Q: What surface of the target does the binder cover?

A: The target is a Cro/Cl family transcriptional regulator from Pseudomonadota. The site for this antibody Fv spans a short helix, the loops on either side and the start of the next helix, with some more distant residues at its rim.

Q: Here is the target sequence: MRSSLEAISEACRIVGGQAALSRNLGISSPTVNQWTTGIRQIPAERCPAIEKATGGAVTCEELRPDIDWAYLRGAAMRKLNVTASNL

And here is the starting Fv: VH: QVQLVQSGAEVKKPGSSVKVSCKASGGTFSNLIISWVRQAPGQGLEYLGYIVVINGKTNYNEKFKGRVTITADKSTSTAYMELSSLRSEDTAVYYCARVVRNEYDPPGSFDVWGQGTMVTVSS VL: DVVMTQSPLSLPVTLGQPASISCRSSQSLLDDYGDTHLNWFQQRPGQSPRRLIYKVSNRDSGVPDRFSGSGSGTDFTLKISRVEAEDVGVYYCMQGLHLPLTFGQGTKLEIK

This is the structural model for those sequences.
């Protein structure tokens, strides 16, 4: 599994560069550059949009491995199960 | 619990070099940005540079014209600042300071400082 | 380089009275996320600097509530509502957004 720094650099490459990723996310190129240099961590709330922009080739789990993405992905299923039992 | 502990005071001749160490404890060293700041006697604070420990990326204040080199050793949780071609005006207390890498803080928010290292440059 | 200008540079205060320190930056310290990277540090005599306030108004852990920060754009203020003897020292503002990182000249607070 690639590092978070490798993952964000790959996301930039896939979408056509740091400027392209910044336009996709609606933020400045310097902000994306800060992520690629490691000065700032990638915000957790940005990870789904980055994954989507890469067509899933770069994942939230790679971008922020410190976050329990498995729990977050499972929360929607837990809510559906509760709703389905209400018949 | 979190500390930055620096090496002891040094007396140097003009033209020589000094290397100051900064050992971090009480956290994950690879997650740090370590910055260096100096203070000449009776003077204010002056930024020298930083290192992003996880990838070794550095930034240096151009004022020092490449005389500053900042490194980090992950195996000992220690950052180093080397200042070469010393002059009398380099006499100062040298501090390391840290930022824990996160979503919010750029390299200058300095939540923890070392105790300082006095470097005296005299003939 | 972003110039940080503090006023006053010397601040004698009577115990229990308020104190106010001004800091002005030559450029905006606002980033893309709406955060303003103006920090305040306290340096007591013979000690290393200690962070008091980050991002204009956020008090660091263990900093008494008599310290407050305010401001926006390029104009910032540190206030101490009631000065105590332990507040003696030099106070620095610092901008953390633009490289090189730069500090104000310092304000020496003394009890008169």

How should I read the results?

A: All structures and outcomes are computed, and none has been checked in the laboratory. Binder residues are marked VH or VL; unmarked residues are the target's. Numbering is sequential along each chain. Each step alters the parent sequence, meaning the best design so far.

Q: What does VH V52G with VL D32N do?

A: The starting Fv has no reliable placement, so the old contacts are unknown. The variant is a poorer predicted binder and is dropped. It cannot be placed either, leaving the result unexplained.

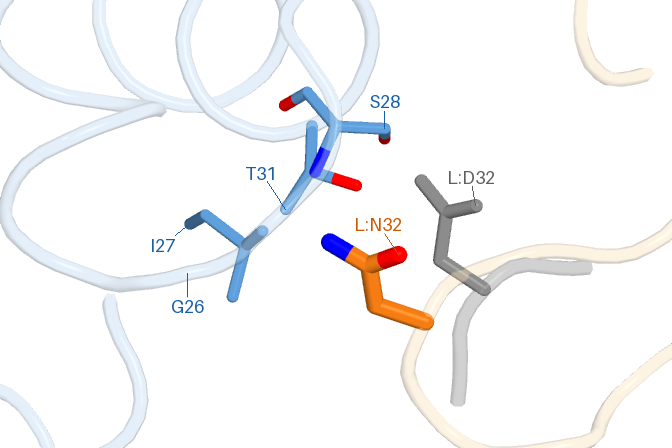
VL D32N beside Gly26, Ile27, Ser28 and Thr31, with the old side chain gray, the new one orange and target residues blue. These views use one predicted model apiece and draw its polar contacts as dashes; some don't hold up in repeat predictions, and the text doesn't count them.

Q: And VH P107L, in CDR-H3?

A: The proline's partners are likewise unknown. Predicted binding is about the same, and the placement remains uncertain. The parent sequence stays.

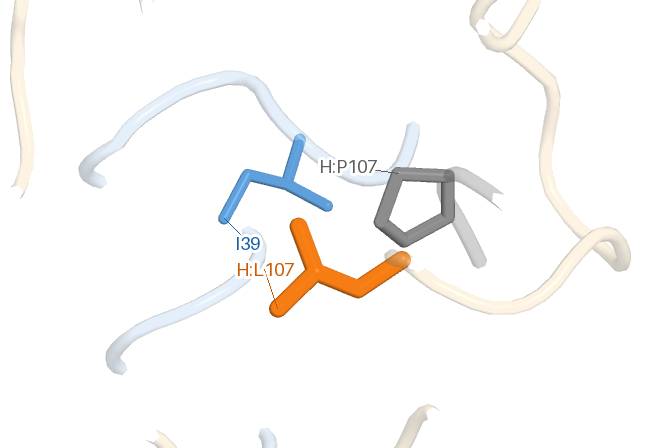
VH P107L near Ile39.

Q: What about VL G96T with VL L99D, in CDR-L3?

A: Neither old residue has contacts that can be trusted. This step gives a better predicted binder, and both changes are kept. The Fv can now be placed, yet neither new residue consistently touches the target. The effect may be indirect, perhaps through loop shape.

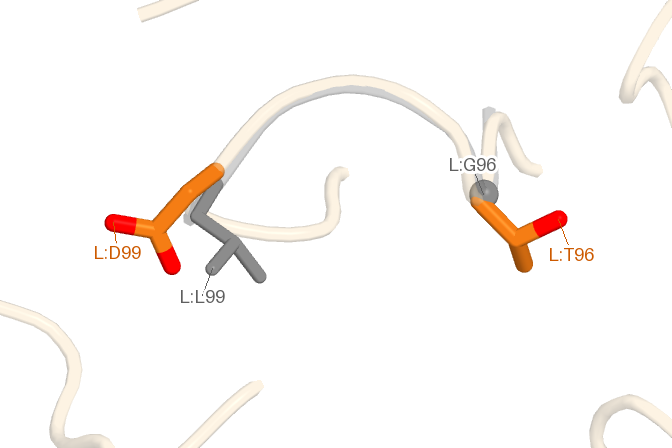
VL G96T and VL L99D, with the old binder overlaid on the new pose.

Q: How about VH N55P with VH N102G?

A: VH Asn55 in CDR-H2 grazes Leu5, and VH Asn102 in CDR-H3 grazes Ile39. The variant is more likely to bind, by the model, and becomes the parent sequence. The Fv shifts: VH Pro55 rests against Ser3 and Leu5, and VH Gly102 forms a backbone-to-backbone hydrogen bond with Gln41. VH Tyr50 switches its hydrogen bonding from Asn33 to Thr37 and meets Ile39. Proline may offer Leu5 a nonpolar surface while glycine lets the backbones approach, but their contributions cannot be separated.

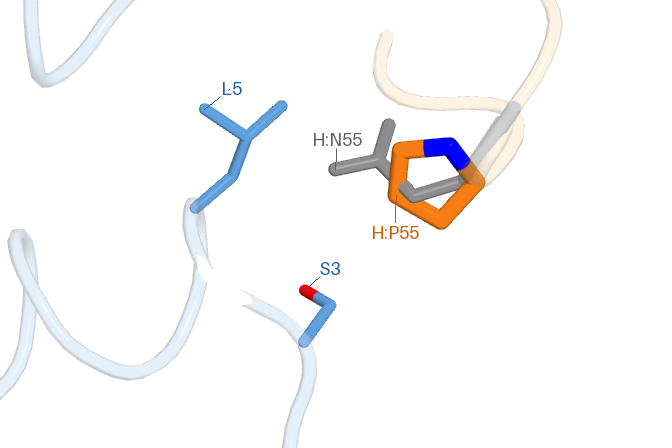
VH N55P near Ser3 and Leu5, with the old binder overlaid on the new pose.

Q: What happens with VH V53P and VH E103K?

A: VH Val53 has no lasting contact. VH Glu103 forms a salt bridge with Arg64, lies against Gln41 and Pro43, and hydrogen-bonds to Arg40 and the Ala44 backbone, though it is near the like-charged Glu45. The result is a poorer predicted binder, so it is discarded. VH Pro53 stays unengaged, the lysine only skims Ile39 to Gln41, and VH Tyr50 loses its bonds to Thr37. Reversing the charge beside Arg64 is a plausible cause.

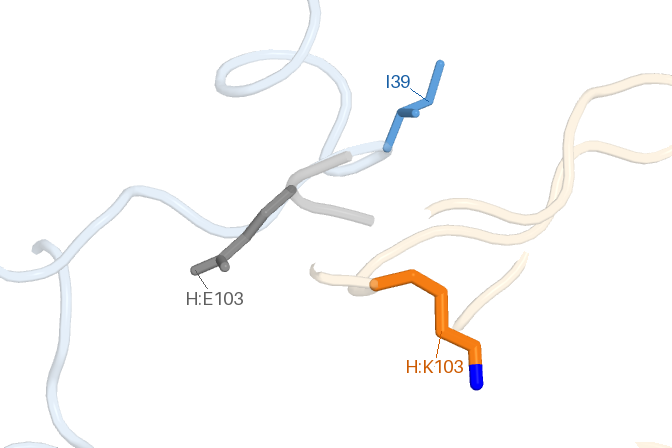
VH E103K near Ile39, with the old binder overlaid on the new pose.

Q: And VH Y104K with VL D31W?

A: VH Tyr104 hydrogen-bonds to Glu45, and VL Asp31 in CDR-L1 forms a salt bridge with Arg40. The variant is about as likely to bind, by the model, and is not adopted. The lysine's backbone bonds to Arg40, while the tryptophan lies against Arg40 and bonds to Thr31. The new contacts may roughly repay those lost.

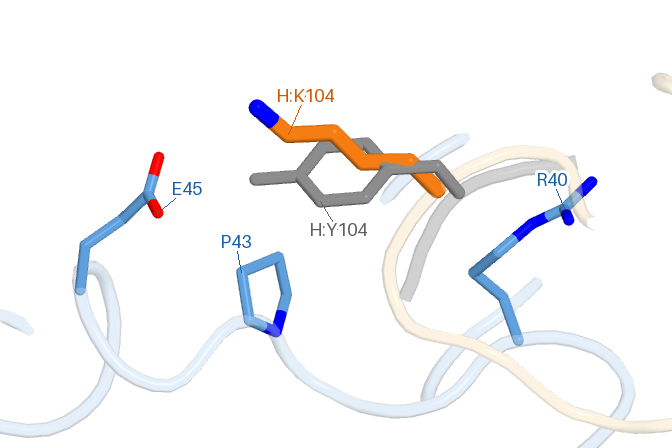
VH Y104K with Arg40, Pro43 and Glu45.

Q: What of VL T96R with VL L97F?

A: In the current pose, the VL Thr96 backbone bonds to Gln34, and VL Leu97 touches Pro30. This pair makes a poorer predicted binder and is set aside. The arginine keeps the backbone bond, and the phenylalanine reaches Pro30 and Gln34. However, VL Leu101 leaves Ile39, VH Pro55 leaves Ser3, and VH Tyr50 loses its bond to the Thr37 backbone. The added bulk may disturb the fit elsewhere.

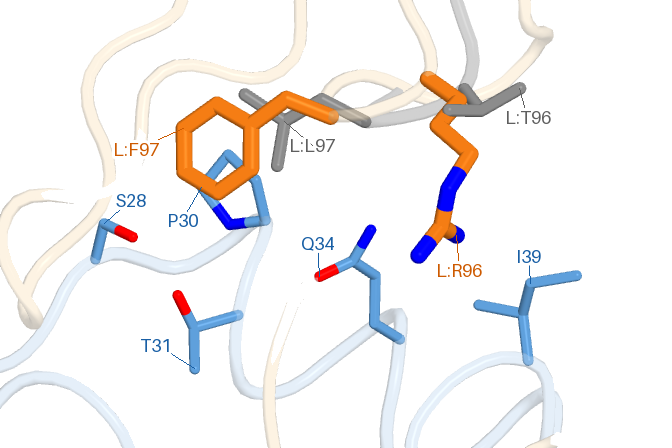
VL T96R and VL L97F near Pro30, Gln34 and Ile39.

Q: What does VH Y50L do alone?

A: VH Tyr50 sits against Thr37 and Ile39, hydrogen-bonding to the threonine's side chain and backbone. By the model, the variant is less likely to bind, so tyrosine stays. Leucine hardly reaches Thr37, suggesting that the ring's reach and its hydroxyl matter.

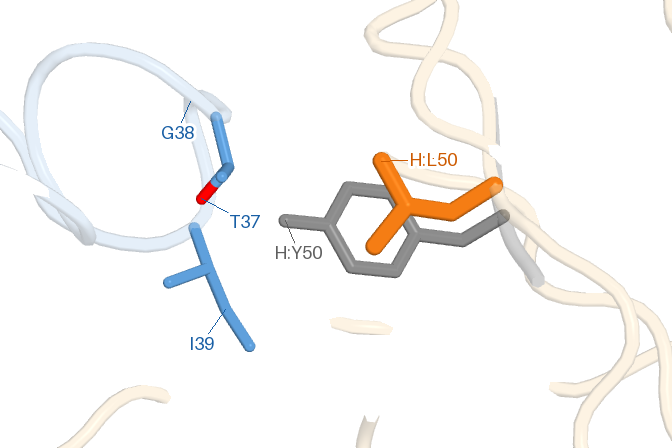
VH Y50L beside Thr37, Gly38 and Ile39.

Q: And VH Y50E with VH E103T?

A: The tyrosine holds Thr37 and Ile39, while the glutamate engages Arg64 and the stretch from Arg40 to Ala44. A poorer predicted binder results, and neither change is kept. The Fv shifts, with VH Glu50 only brushing Thr37 and VH Thr103 brushing Ile39 to Gln41. Losing the aromatic packing and the salt bridge could both contribute.

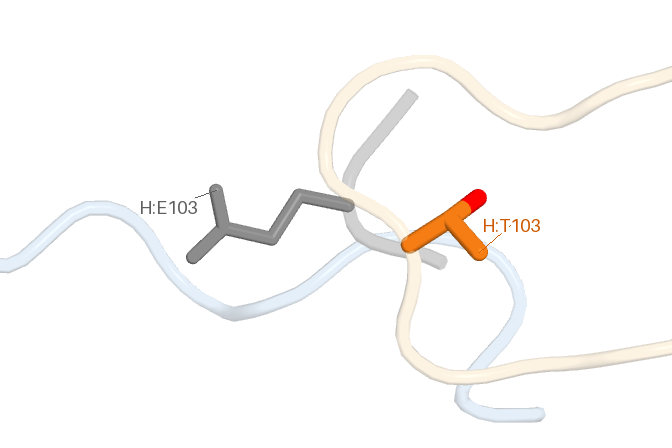
VH E103T, with the old binder overlaid on the new pose.

Q: How about VL H37G, in CDR-L1?

A: VL His37 hydrogen-bonds to Arg40. Replacing it yields a better predicted binder, which becomes the parent sequence. Glycine makes no stable contact, but CDR-H3 gains some: VH Val99 meets Ile39, VH Arg101 meets Arg40, and VH Gly102 bonds backbone to backbone with Ile39. Some packing on Leu5, Thr37 and Pro43 is lost. Removing the histidine may give CDR-H3 room to settle against the target's loop.

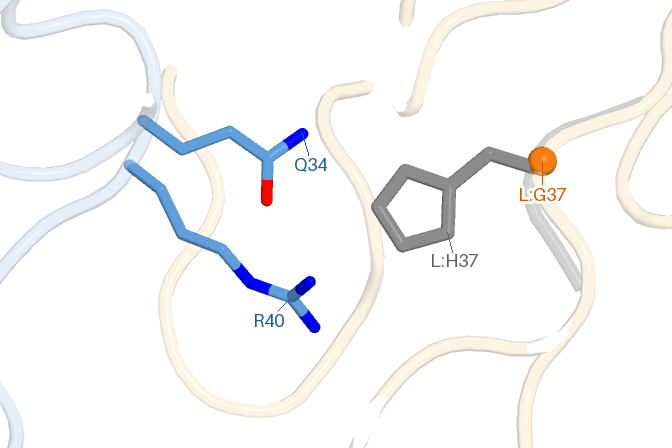
VL H37G near Gln34 and Arg40.

Q: What follows from VH R101Y with VH P106V?

A: VH Arg101 bonds to the Gly38 backbone and lies along Arg40 and Gln41; VH Pro106 just grazes Arg40. The variant is far less likely to bind, by the model, and is rejected. It has no dependable placement. Losing the arginine's contacts or the proline's rigidity may unsettle CDR-H3.

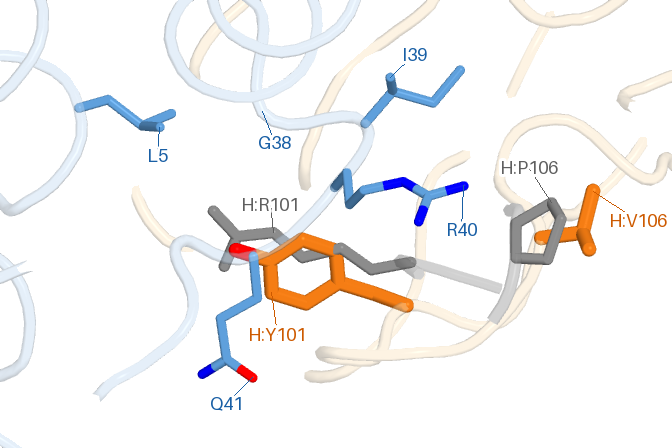
VH R101Y and VH P106V near Gly38, Arg40 and Gln41.

Q: And VL D32N with VL Y33T?

A: VL Asp32 touches Ile27 and hydrogen-bonds to Ser28 and Thr31. VL Tyr33 rests against Thr31, Arg40 and Pro43. This is a far poorer predicted binder, so the parent sequence stands. The asparagine still touches Ile27 but bonds to the Gly26 backbone instead, the threonine scarcely reaches Arg40, and CDR-H3 loses backbone bonds to Ile39 and Arg40. Aspartate probably suits the hydroxyl donors better, and threonine cannot fill the ring's space.

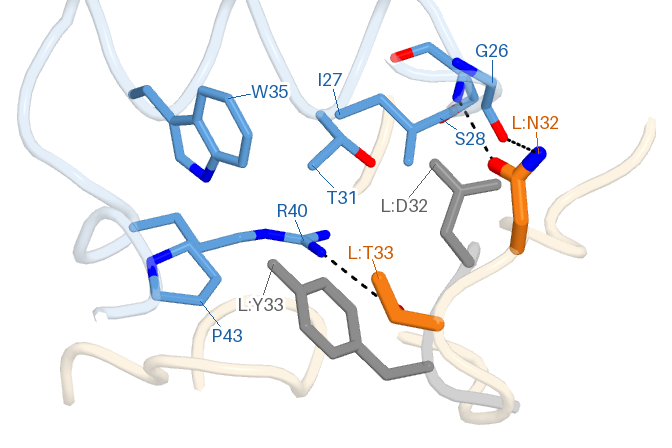
VL D32N and VL Y33T near Gly26, Ser28, Thr31, Arg40 and Pro43.

Q: What about VH G102T with VL Y33D?

A: VH Gly102 pairs with the backbones of Ile39 and Gln41, and VL Tyr33 covers Thr31, Arg40 and Pro43. The model rates this variant less likely to bind, and it is dropped. The threonine keeps only the Gln41 bond, while the aspartate forms a salt bridge with Arg40. That bridge apparently cannot offset the lost ring packing and backbone pairing.

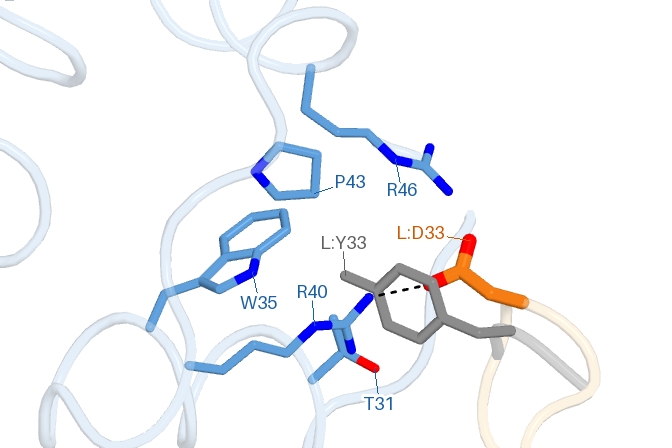
VL Y33D near Thr31, Arg40 and Pro43.

Q: How does VH Y50M with VH K57M fare?

A: VH Tyr50 bonds to Thr37 and touches Ile39; VH Lys57 leans on Leu5. The step produces a poorer predicted binder and is not carried forward. The methionines preserve the Ile39 and Leu5 contacts, but the Thr37 bond disappears. That loss is a likely reason, consistent with the other replacements of this tyrosine.

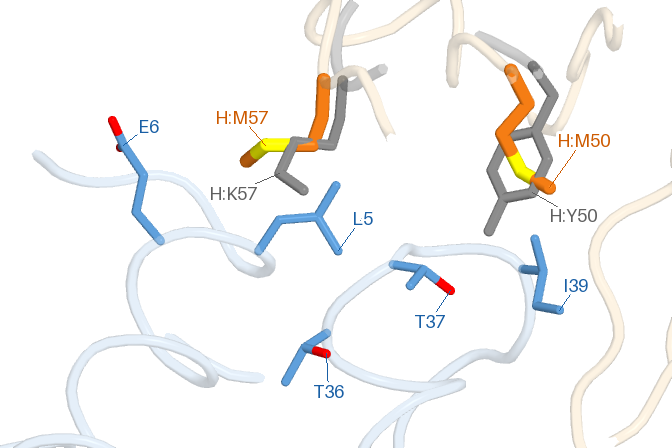
VH Y50M and VH K57M near Leu5, Thr37 and Ile39.

Q: And VH P107L on the present parent sequence?

A: VH Pro107 now sits against Ile39. Here the change makes a far poorer predicted binder, and proline stays. Leucine leaves Ile39 and only brushes Gln34 and Arg40, while VH Arg101, VH Gly102 and VH Tyr104 each lose contact with a partner. Proline probably holds CDR-H3 in shape. The same change may have been neutral earlier because there was no settled interface to disrupt.

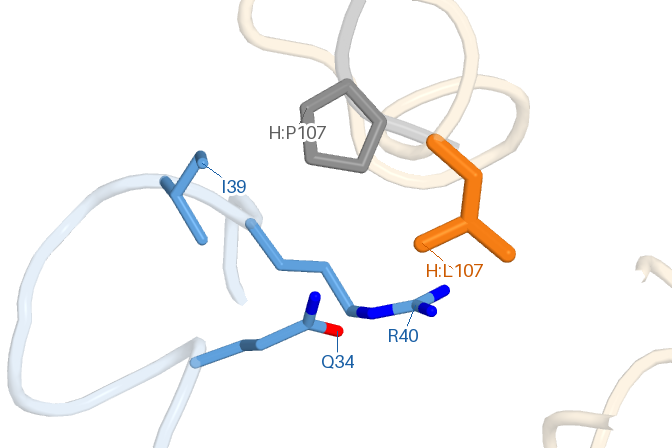
VH P107L near Gln34, Ile39 and Arg40.

Q: Which design is best overall?

A: The one carrying VH N55P, VH N102G, VL H37G, VL G96T and VL L99D. It is a far better predicted binder than the start, with a confidently modelled interface.

Its sequence is: VH: QVQLVQSGAEVKKPGSSVKVSCKASGGTFSNLIISWVRQAPGQGLEYLGYIVVIPGKTNYNEKFKGRVTITADKSTSTAYMELSSLRSEDTAVYYCARVVRGEYDPPGSFDVWGQGTMVTVSS VL: DVVMTQSPLSLPVTLGQPASISCRSSQSLLDDYGDTGLNWFQQRPGQSPRRLIYKVSNRDSGVPDRFSGSGSGTDFTLKISRVEAEDVGVYYCMQTLHDPLTFGQGTKLEIK

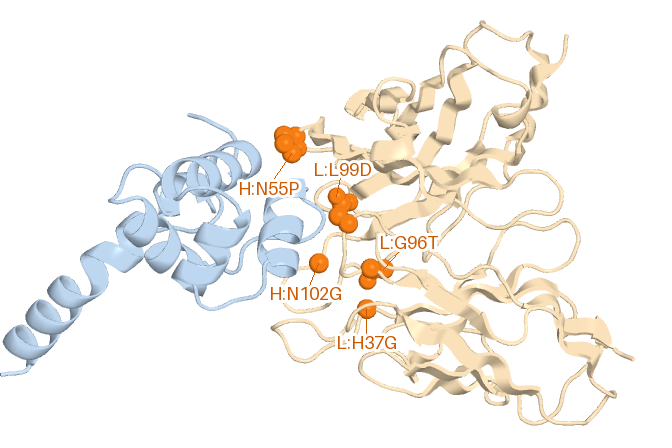
The whole final complex, with the target pale blue, the binder pale orange and side chains that differ from the start as orange spheres.

Q: What does this target want from a binder?

A: The predictions favor a CDR-H3 whose backbone lies closely along Ile39 to Gln41, with glycine at VH 102, proline at VH 107 and room left by glycine at VL 37. They favor tyrosines at VH 50, for Thr37 and Ile39, and at VL 33, for Thr31, Arg40 and Pro43. Acidic side chains suit VH 103, facing Arg64, and VL 32, facing Ser28 and Thr31, while VH Arg101 reaches Gly38 and VH Pro55 covers Leu5. The evidence is clearest for VH 50, VH 107 and VL 37, where single changes isolate the effect. The predictions disfavor stripping those tyrosine rings, placing positive charge beside Arg64, enlarging VL 96 and VL 97 together, and disturbing the shape of CDR-H3.